The target was regulatory protein GemA from Desulfovibrionaceae.

Target sequence: MSRNAELAKIHMGKKQLGLDDETYRVMLSDMFGVTSAAKLNFKQRYRLMRHMEERGAVFASKSQPTAKPTEDFYVIPDDAPHVQQKRYILALWKQLGWKMSGIDTRMKKQFGVESFIWLKDQAALQTITKDLVNRCHARGIDTD

Starting binder sequence: SIRERAKKIIVDAYRRERRRVDELIRRLERLVERYVSPEDREEAENLLTQIYYEVMRSLYYIFTYLYEAVS

A model of the two together, with the target as the first chain:
């Protein structure tokens, strides 16, 4: 989801919660030390949207289920090695619009590993992360 | 080699079982949407999400073990 799309959702949340500008600015100041949502990074915007949902905002596009399966994406368990980086790589792959079958083909060709879920080498993980971030940036996709 | 064939079989089986679970969960989600009252729907969807995660976690570790055993 792009930065502008996230900001638009935050604006909708503000309206849904009935927050006037003063109350909203106090909330941003208390939570993040900023006066505008435009100054938030990706993690802060996500935290703000979840905070708004907890207070009753509805971001209806795909609210349920958030962790639900997509056809071709792997589920990396919370206790698996490199879980955060692997989930990030999968998210970038999905945002690029590429099929999951392509990720295993890339792993085989580039790293000699039969599937992405069994990639263990930290340098290989960093290499693909950097490549995917660069590709997202070339397409205007927010990777923060 | 026999080892490389075993790895391919394990990868293909993992992907097939994962797709089967995905399909069953999607069918259950449609039934929840259609037949579960609005007041119970959030709980039903949370339970489905938890079942999905636990099944997928089990598949991950079973097939990781098998893959490592032949590696």
């Amino acid at each position: 989801m792009s930065r502008n799309a996230e900001l638009a959702k935050i604006h909708m949340g503000k309206k849904q919660l009935g927050l006037d500008d003063e109350t909203y600015r106090v909330m941003l100041s208390d939570m993040f030390g900023v006066t505008s949502a435009a100054k938030l990074n990706f993690k802060q915007r996500y935290r703000l949207m979840r905070h708004m949902e907890e207070r009753g905002a509805v971001f209806a596009s795909k609210s349920q289920p958030t962790a639900k399966p997509t056809e071709d994406f792997y589920v990396i368990p919370d206790d698996a090695p490199h879980v955060q980086q692997k989930r990030y790589i999968l998210a970038l792959w999905k945002q690029l619009g590429w099929k999951m079958s392509g990720i295993d083909t890339r792993m085989k060709k580039q790293f000699g590993v039969e599937s992405f879920i069994w990639l263990k080498d930290q340098a290989a993980l960093q290499t693909i992360t950097k490549d995917l971030v660069n590709r997202c940036h070339a397409r205007g996709i927010d990777t923060d | 080699s026999i080892r490389e064939r075993a790895k391919k079989i394990i990868v293909d089986a993992y992907r097939r079982e994962r797709r089967r679970v995905d399909e069953l969960i999607r069918r259950l989600e449609r039934l929840v949407e259609r037949y579960v009252s609005p007041e119970d729907r959030e709980e039903a969807e949370n339970l489905l999400t938890q079942i999905y995660y636990e099944v997928m976690r089990s598949l991950y570790y079973i097939f990781t073990y098998l893959y490592e055993a032949v590696s």

All structures and binding outcomes were computed, and none was measured.

If V11A, T49M and Y67G were made in the starting binder, binding would probably be about the same. On helix 1, Ala11 lay against target Glu114 and Trp118, as valine had. On helix 2, Gly67 gave up the tyrosine's packing on that pair, while position 49 only grazed the target before and after. The binder shifted, and new contacts, including its Lys8 against target Glu114, may have offset the loss. The starting design was retained.

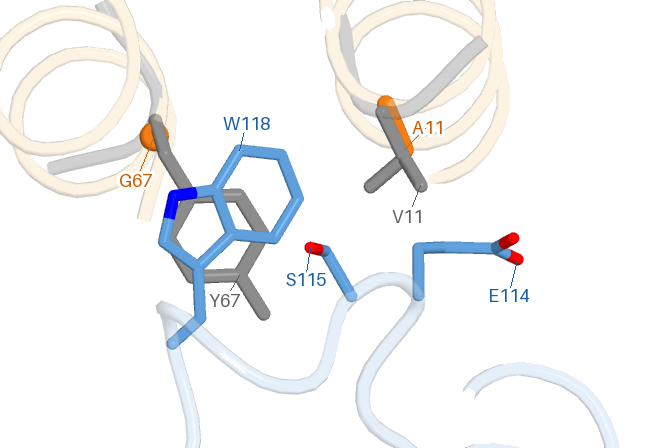
V11A and Y67G near target Glu114 and Trp118, with the old binder laid onto the new pose (old side chains gray, new ones orange, target residues blue). Here and below, any dashes link polar atoms that lie close in one sampled model; only those that persist from model to model count as bonds in the text.

Where T49I and Y61R were made, predicted affinity slipped. Binder Tyr61 had rested on target Pro77 and Asp79 and hydrogen-bonded to Asp79 and the Ala80 backbone, whereas binder Thr49 was peripheral. The mutant could not be placed reliably, so its contacts were unknown, but loss of the tyrosine seemed the likelier cause.

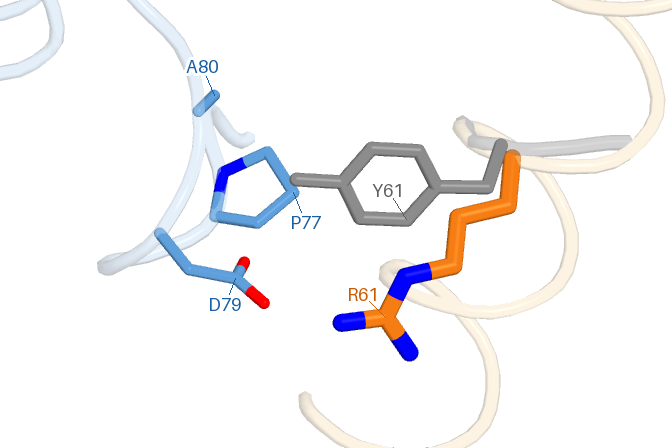
Y61R laid onto the earlier pose, beside target Pro77, Asp79 and Ala80.

In silico, I25Y with E29R raised affinity for the target. On helix 1, Ile25 had packed against target Pro69, and Glu29 had formed a salt bridge with target Lys68. Both replacements only brushed Lys68, while binder Tyr53 took over from Tyr52 against target Val75. These contacts did not explain the gain, but the mutant became the best design so far.

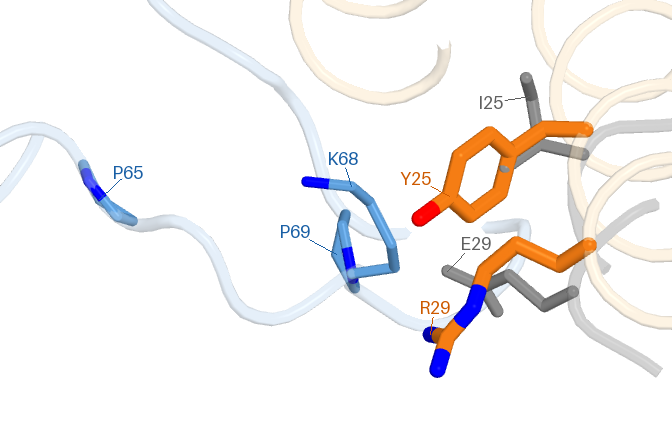
I25Y and E29R near target Lys68 and Pro69.

The mutant carrying Y53D and Y61N behaved as a severely compromised binder in the predictions. Binder Tyr53 had covered target Val75 and hydrogen-bonded to the Ala67 backbone, and binder Tyr61 had held the target loop around Pro77. No dependable pose emerged. Short polar side chains probably could not replace rings lying on these nonpolar residues, although neither swap was tested alone.

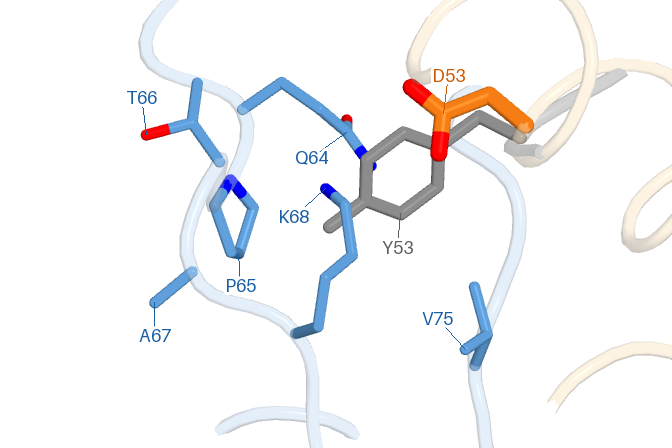
Y53D laid onto the earlier pose, near target Ala67 and Val75.

If T49E, Y60L and F63L were made, binding would probably be greatly weakened. On helix 2, Tyr60 had sat among target Pro77, Ala80 and Ile117, whereas Phe63 only skimmed target Trp118 and binder Thr49 had no steady partner. The mutant's placement was uncertain. Leucine may have been too small to span the hydrophobic patch beneath position 60.

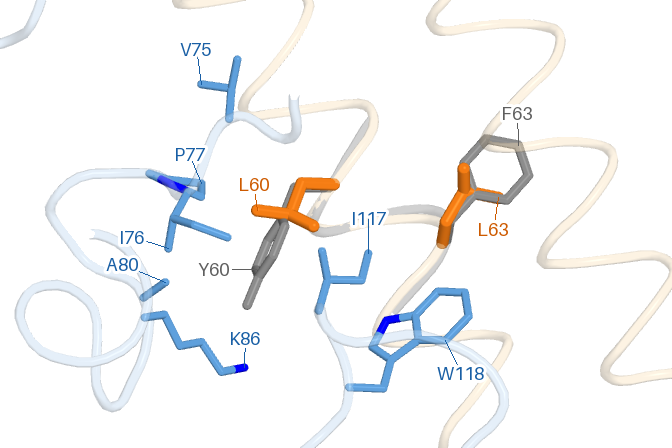
Y60L and F63L laid onto the earlier pose, with target Pro77, Ala80, Ile117 and Trp118.

Where R26L and R34E were made on helix 1, modelled affinity fell. Arg26 had hydrogen-bonded to the backbone of target Pro69, which a leucine side chain cannot do, and Leu26 instead leaned on target Thr70 and Glu71. The pose moved, and binder Arg18 traded its bond to the target Phe73 backbone for interactions with Tyr74 and Asp104. Binder position 34 made no lasting contact in either form, though both swaps reduced the positive charge of a binder facing acidic loops.

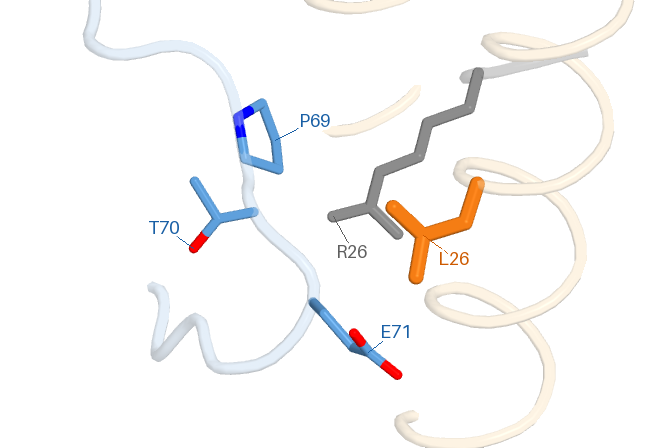
R26L beside target Pro69, Thr70 and Glu71.

In silico, the combination of R15K, Y53F and E68D lowered affinity. Binder Lys15 kept the salt bridge to target Asp104 but lacked arginine's hydrogen bond to target Tyr74. Binder Phe53 stayed on target Val75 but had no hydroxyl for the Ala67 backbone, and binder Asp68 preserved a salt bridge to target Lys120. The missing hydrogen bonds were a plausible cost of these conservative swaps.

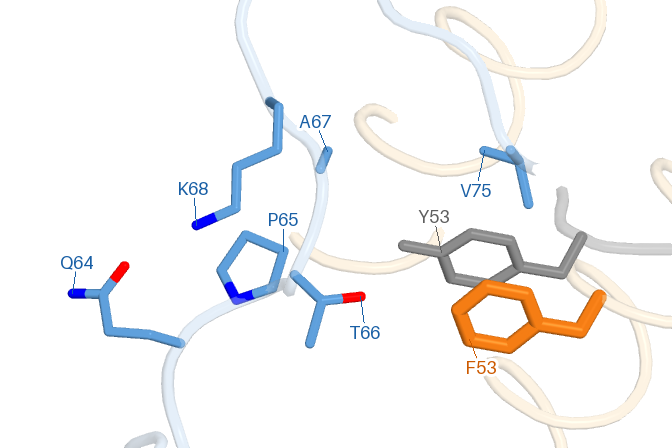
Y53F near target Ala67 and Val75.

The D22W and Y25N mutant was predicted to be an improved binder. On helix 1, Asp22 had scarcely reached target Glu71, whereas Trp22 spread across target Pro69, Thr70, Glu71 and Asp72. Binder position 25 remained marginal, and binder Arg18 gained a salt bridge to target Asp72. Replacing a negative charge beside an acidic loop with a broad ring probably helped, although the swaps were not separated. Both were carried forward.

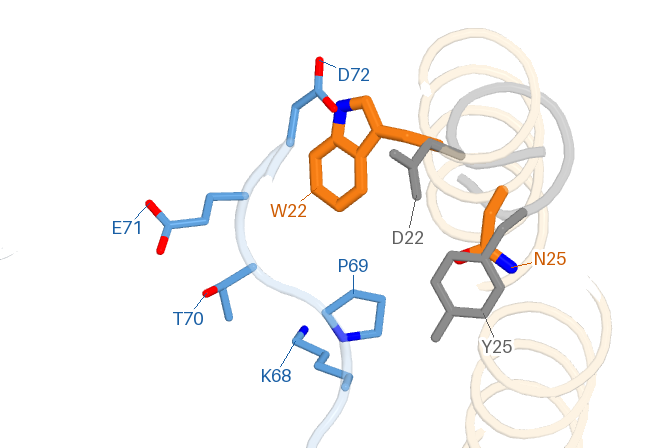
D22W and Y25N along the target loop from Lys68 to Asp72.

If R19K and E68K were added, binding would probably be essentially untouched. Binder position 19 stayed at the fringe of target Asp72. The charge reversal at binder position 68 removed the salt bridge to target Lys120, suggesting that this pairing contributed little. Neither swap was kept.

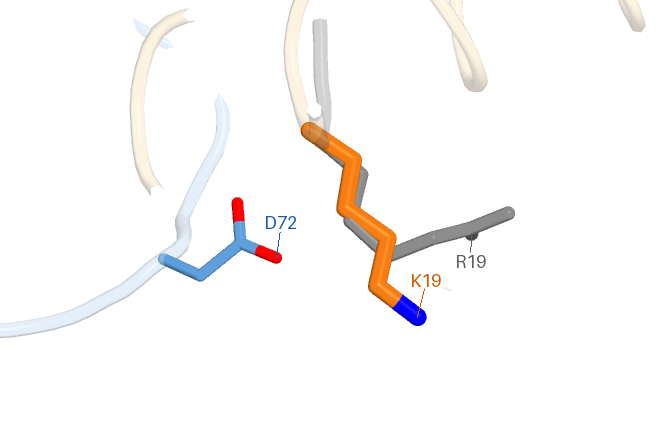
R19K beside target Asp72.

Where W22Y and N25Y were made, predicted affinity dropped sharply. Binder Tyr22 covered the same loop residues as tryptophan and added hydrogen bonds to the backbone of target Thr70 and Glu71, while binder Tyr25 settled on target Pro69. The local contacts therefore did not explain the drop. The cost may have arisen elsewhere, since binder Arg29 came close to the like charge of target Lys68 and binder Arg18 lost its bond to the target Phe73 backbone.

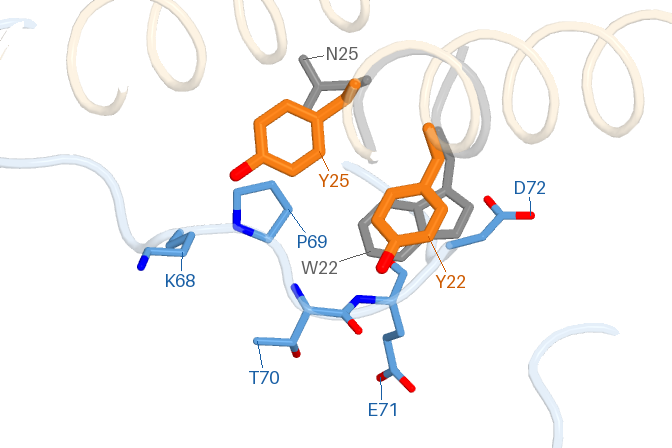
W22Y and N25Y with target residues Lys68 to Asp72.

In silico, Y14F with Y67K greatly lowered affinity. Binder Phe14 preserved the packing on target Tyr74 and Ile117. Binder Tyr67 had packed against and hydrogen-bonded to target Glu114, but Lys67 retained only the contact with target Trp118. The larger local change was thus at position 67, although glycine had been tolerated there in the first mutant, so loss of the ring alone was an incomplete explanation.

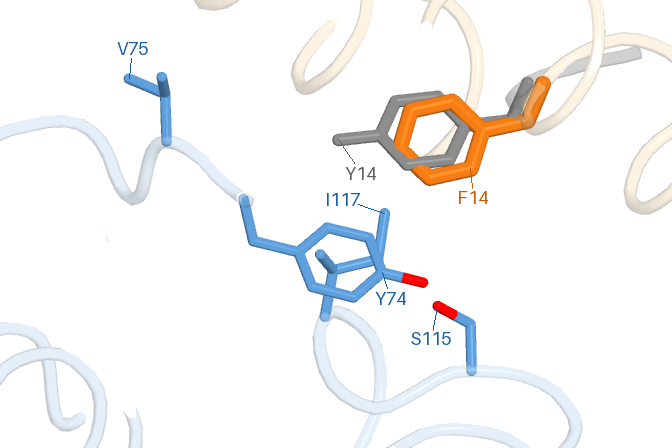
Y14F near target Tyr74 and Ile117.

The mutant combining V11A, Y14F and R29E behaved as a stronger binder in the predictions. Binder Ala11 and Phe14 kept the partners of the residues they replaced. Binder Glu29 gave up arginine's contacts with target Pro69 and restored the salt bridge to target Lys68, while binder Arg26 bonded to the target Pro69 backbone. Charge pairing may have helped in this background, though an earlier mutant had improved while losing the same bridge. All three swaps entered the best design so far, and the tolerance of Phe14 pointed to Y67K as the liability in the preceding mutant.

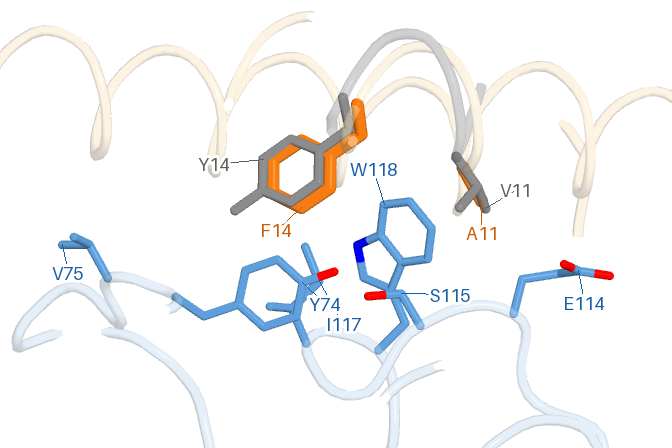
Y14F and V11A with target Tyr74, Glu114, Ile117 and Trp118.

If M56L, Y60M and Y67F were made on helix 2, binding would probably be badly compromised. Binder Met56 had contacted target Val75, binder Tyr60 the target patch of Pro77, Ala80 and Ile117, and binder Tyr67 target Trp118. The mutant had no reliable pose even though every replacement was hydrophobic. As with the earlier Y60L mutant, this suggested that side-chain shape mattered, without isolating any one position.

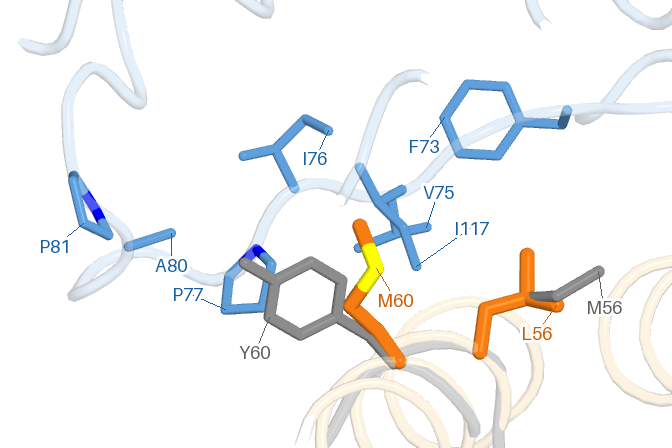
Y60M and M56L laid onto the earlier pose, near target Val75, Pro77, Ala80 and Ile117.

Where W22M and Y67G were made, computed affinity fell steeply. Of the loop that tryptophan had covered, binder Met22 reached only target Asp72, and binder Gly67 hardly met target Trp118. Binder Arg26 also lost its bond to target Pro69. Because Y67G had appeared in a neutral mutant, reduced coverage at position 22 was the more likely cause.

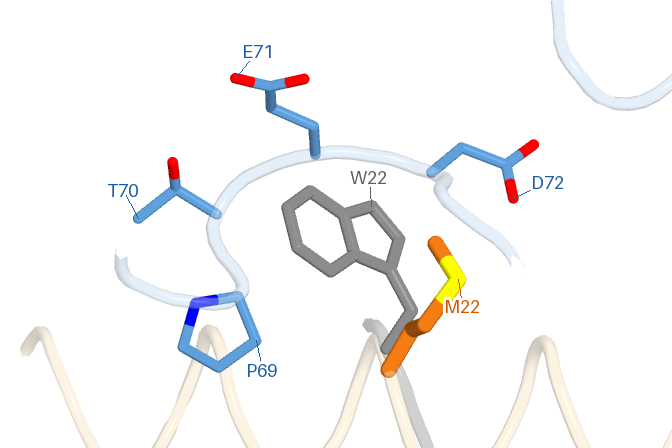
W22M beside target residues Pro69 to Asp72.

In silico, A11I with R19K reduced affinity. Binder Ile11 met target Glu114 and Trp118 as alanine had, and binder Lys19 remained at the edge of target Asp72, so the contacts offered no explanation. R19K had been part of a neutral mutant, which hinted that isoleucine was too bulky at position 11.

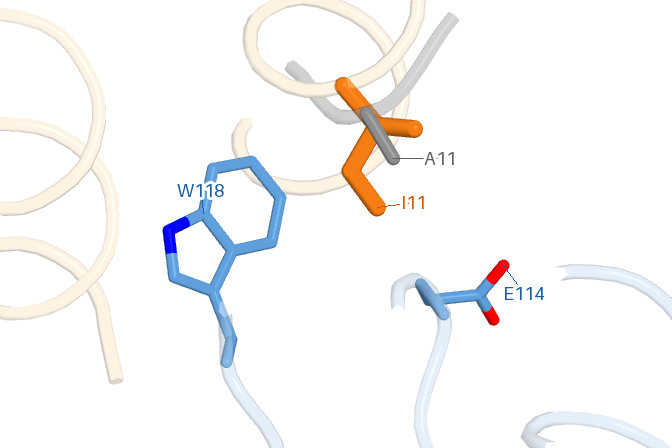
A11I against target Glu114 and Trp118.

The R26E and Y53V mutant was modelled as a much poorer binder. Binder Glu26 lost the hydrogen bond to the target Pro69 backbone and put a negative charge near the acidic loop. Binder Val53 lost the tyrosine's contacts with target Ala67 and Pro69 and only grazed Val75. The pose shifted, and the salt bridge from binder Glu45 to target Lys68 disappeared, consistent with both helices loosening their hold on this loop.

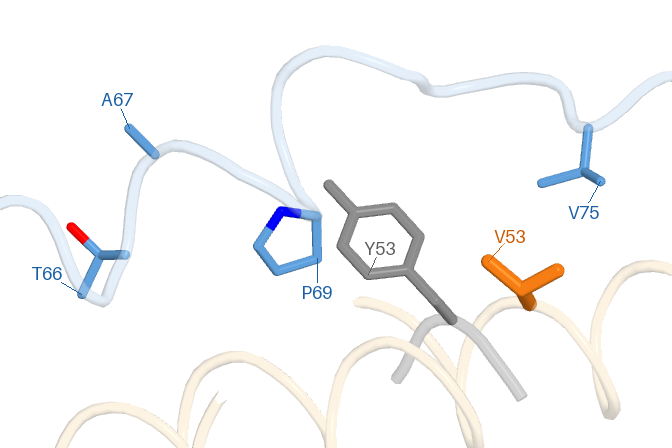
Y53V near target Ala67, Pro69 and Val75.

If W22H and Y53L were made, binding would probably be weakened. Binder His22 contacted target Glu71 and Asp72 and bonded to the Asp72 backbone, but no longer covered Pro69 or Thr70. Binder Leu53 kept only target Val75. Both smaller side chains engaged less of the loop, which the new hydrogen bond apparently did not offset.

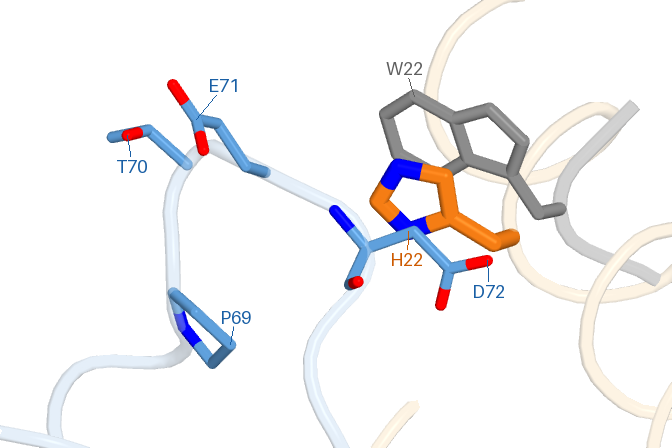
W22H beside target Pro69, Thr70, Glu71 and Asp72.

The best design overall was the mutant that introduced V11A, Y14F and R29E. It differed from the start by V11A, Y14F, D22W and I25N, position 29 having returned to glutamate. It was predicted to bind far better than the start, with a confidently modelled interface.

Final binder sequence: SIRERAKKIIADAFRRERRRVWELNRRLERLVERYVSPEDREEAENLLTQIYYEVMRSLYYIFTYLYEAVS

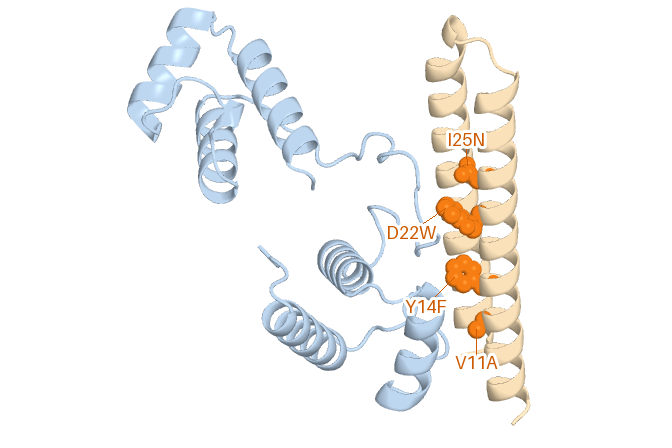
The final complex, with the target pale blue, the binder pale orange and the side chains that differ from the start as orange spheres.

Overall, the predictions favored a binder that laid large aromatic side chains along the target's loops. On helix 1, this meant Trp22 across target Pro69 to Asp72, and phenylalanine or tyrosine at position 14 against target Tyr74 and Ile117. On helix 2, it meant Tyr53 and Met56 at target Val75, Tyr60 and Tyr61 around target Pro77, and, less consistently, Tyr67 at target Trp118. The favored polar contacts ran from binder Arg15 to target Asp104, from binder Arg18 and Arg26 to the target backbone and, in the final background, from binder Glu29 to target Lys68. A small residue suited binder position 11, while positions 19 and 68 appeared permissive.

The predictions disfavored mutants with smaller side chains at binder positions 22, 53 or 60, replacement of Tyr61 or Arg26, lysine at 67 or isoleucine at 11. Because every mutant combined several swaps, these preferences for individual positions remained inferences.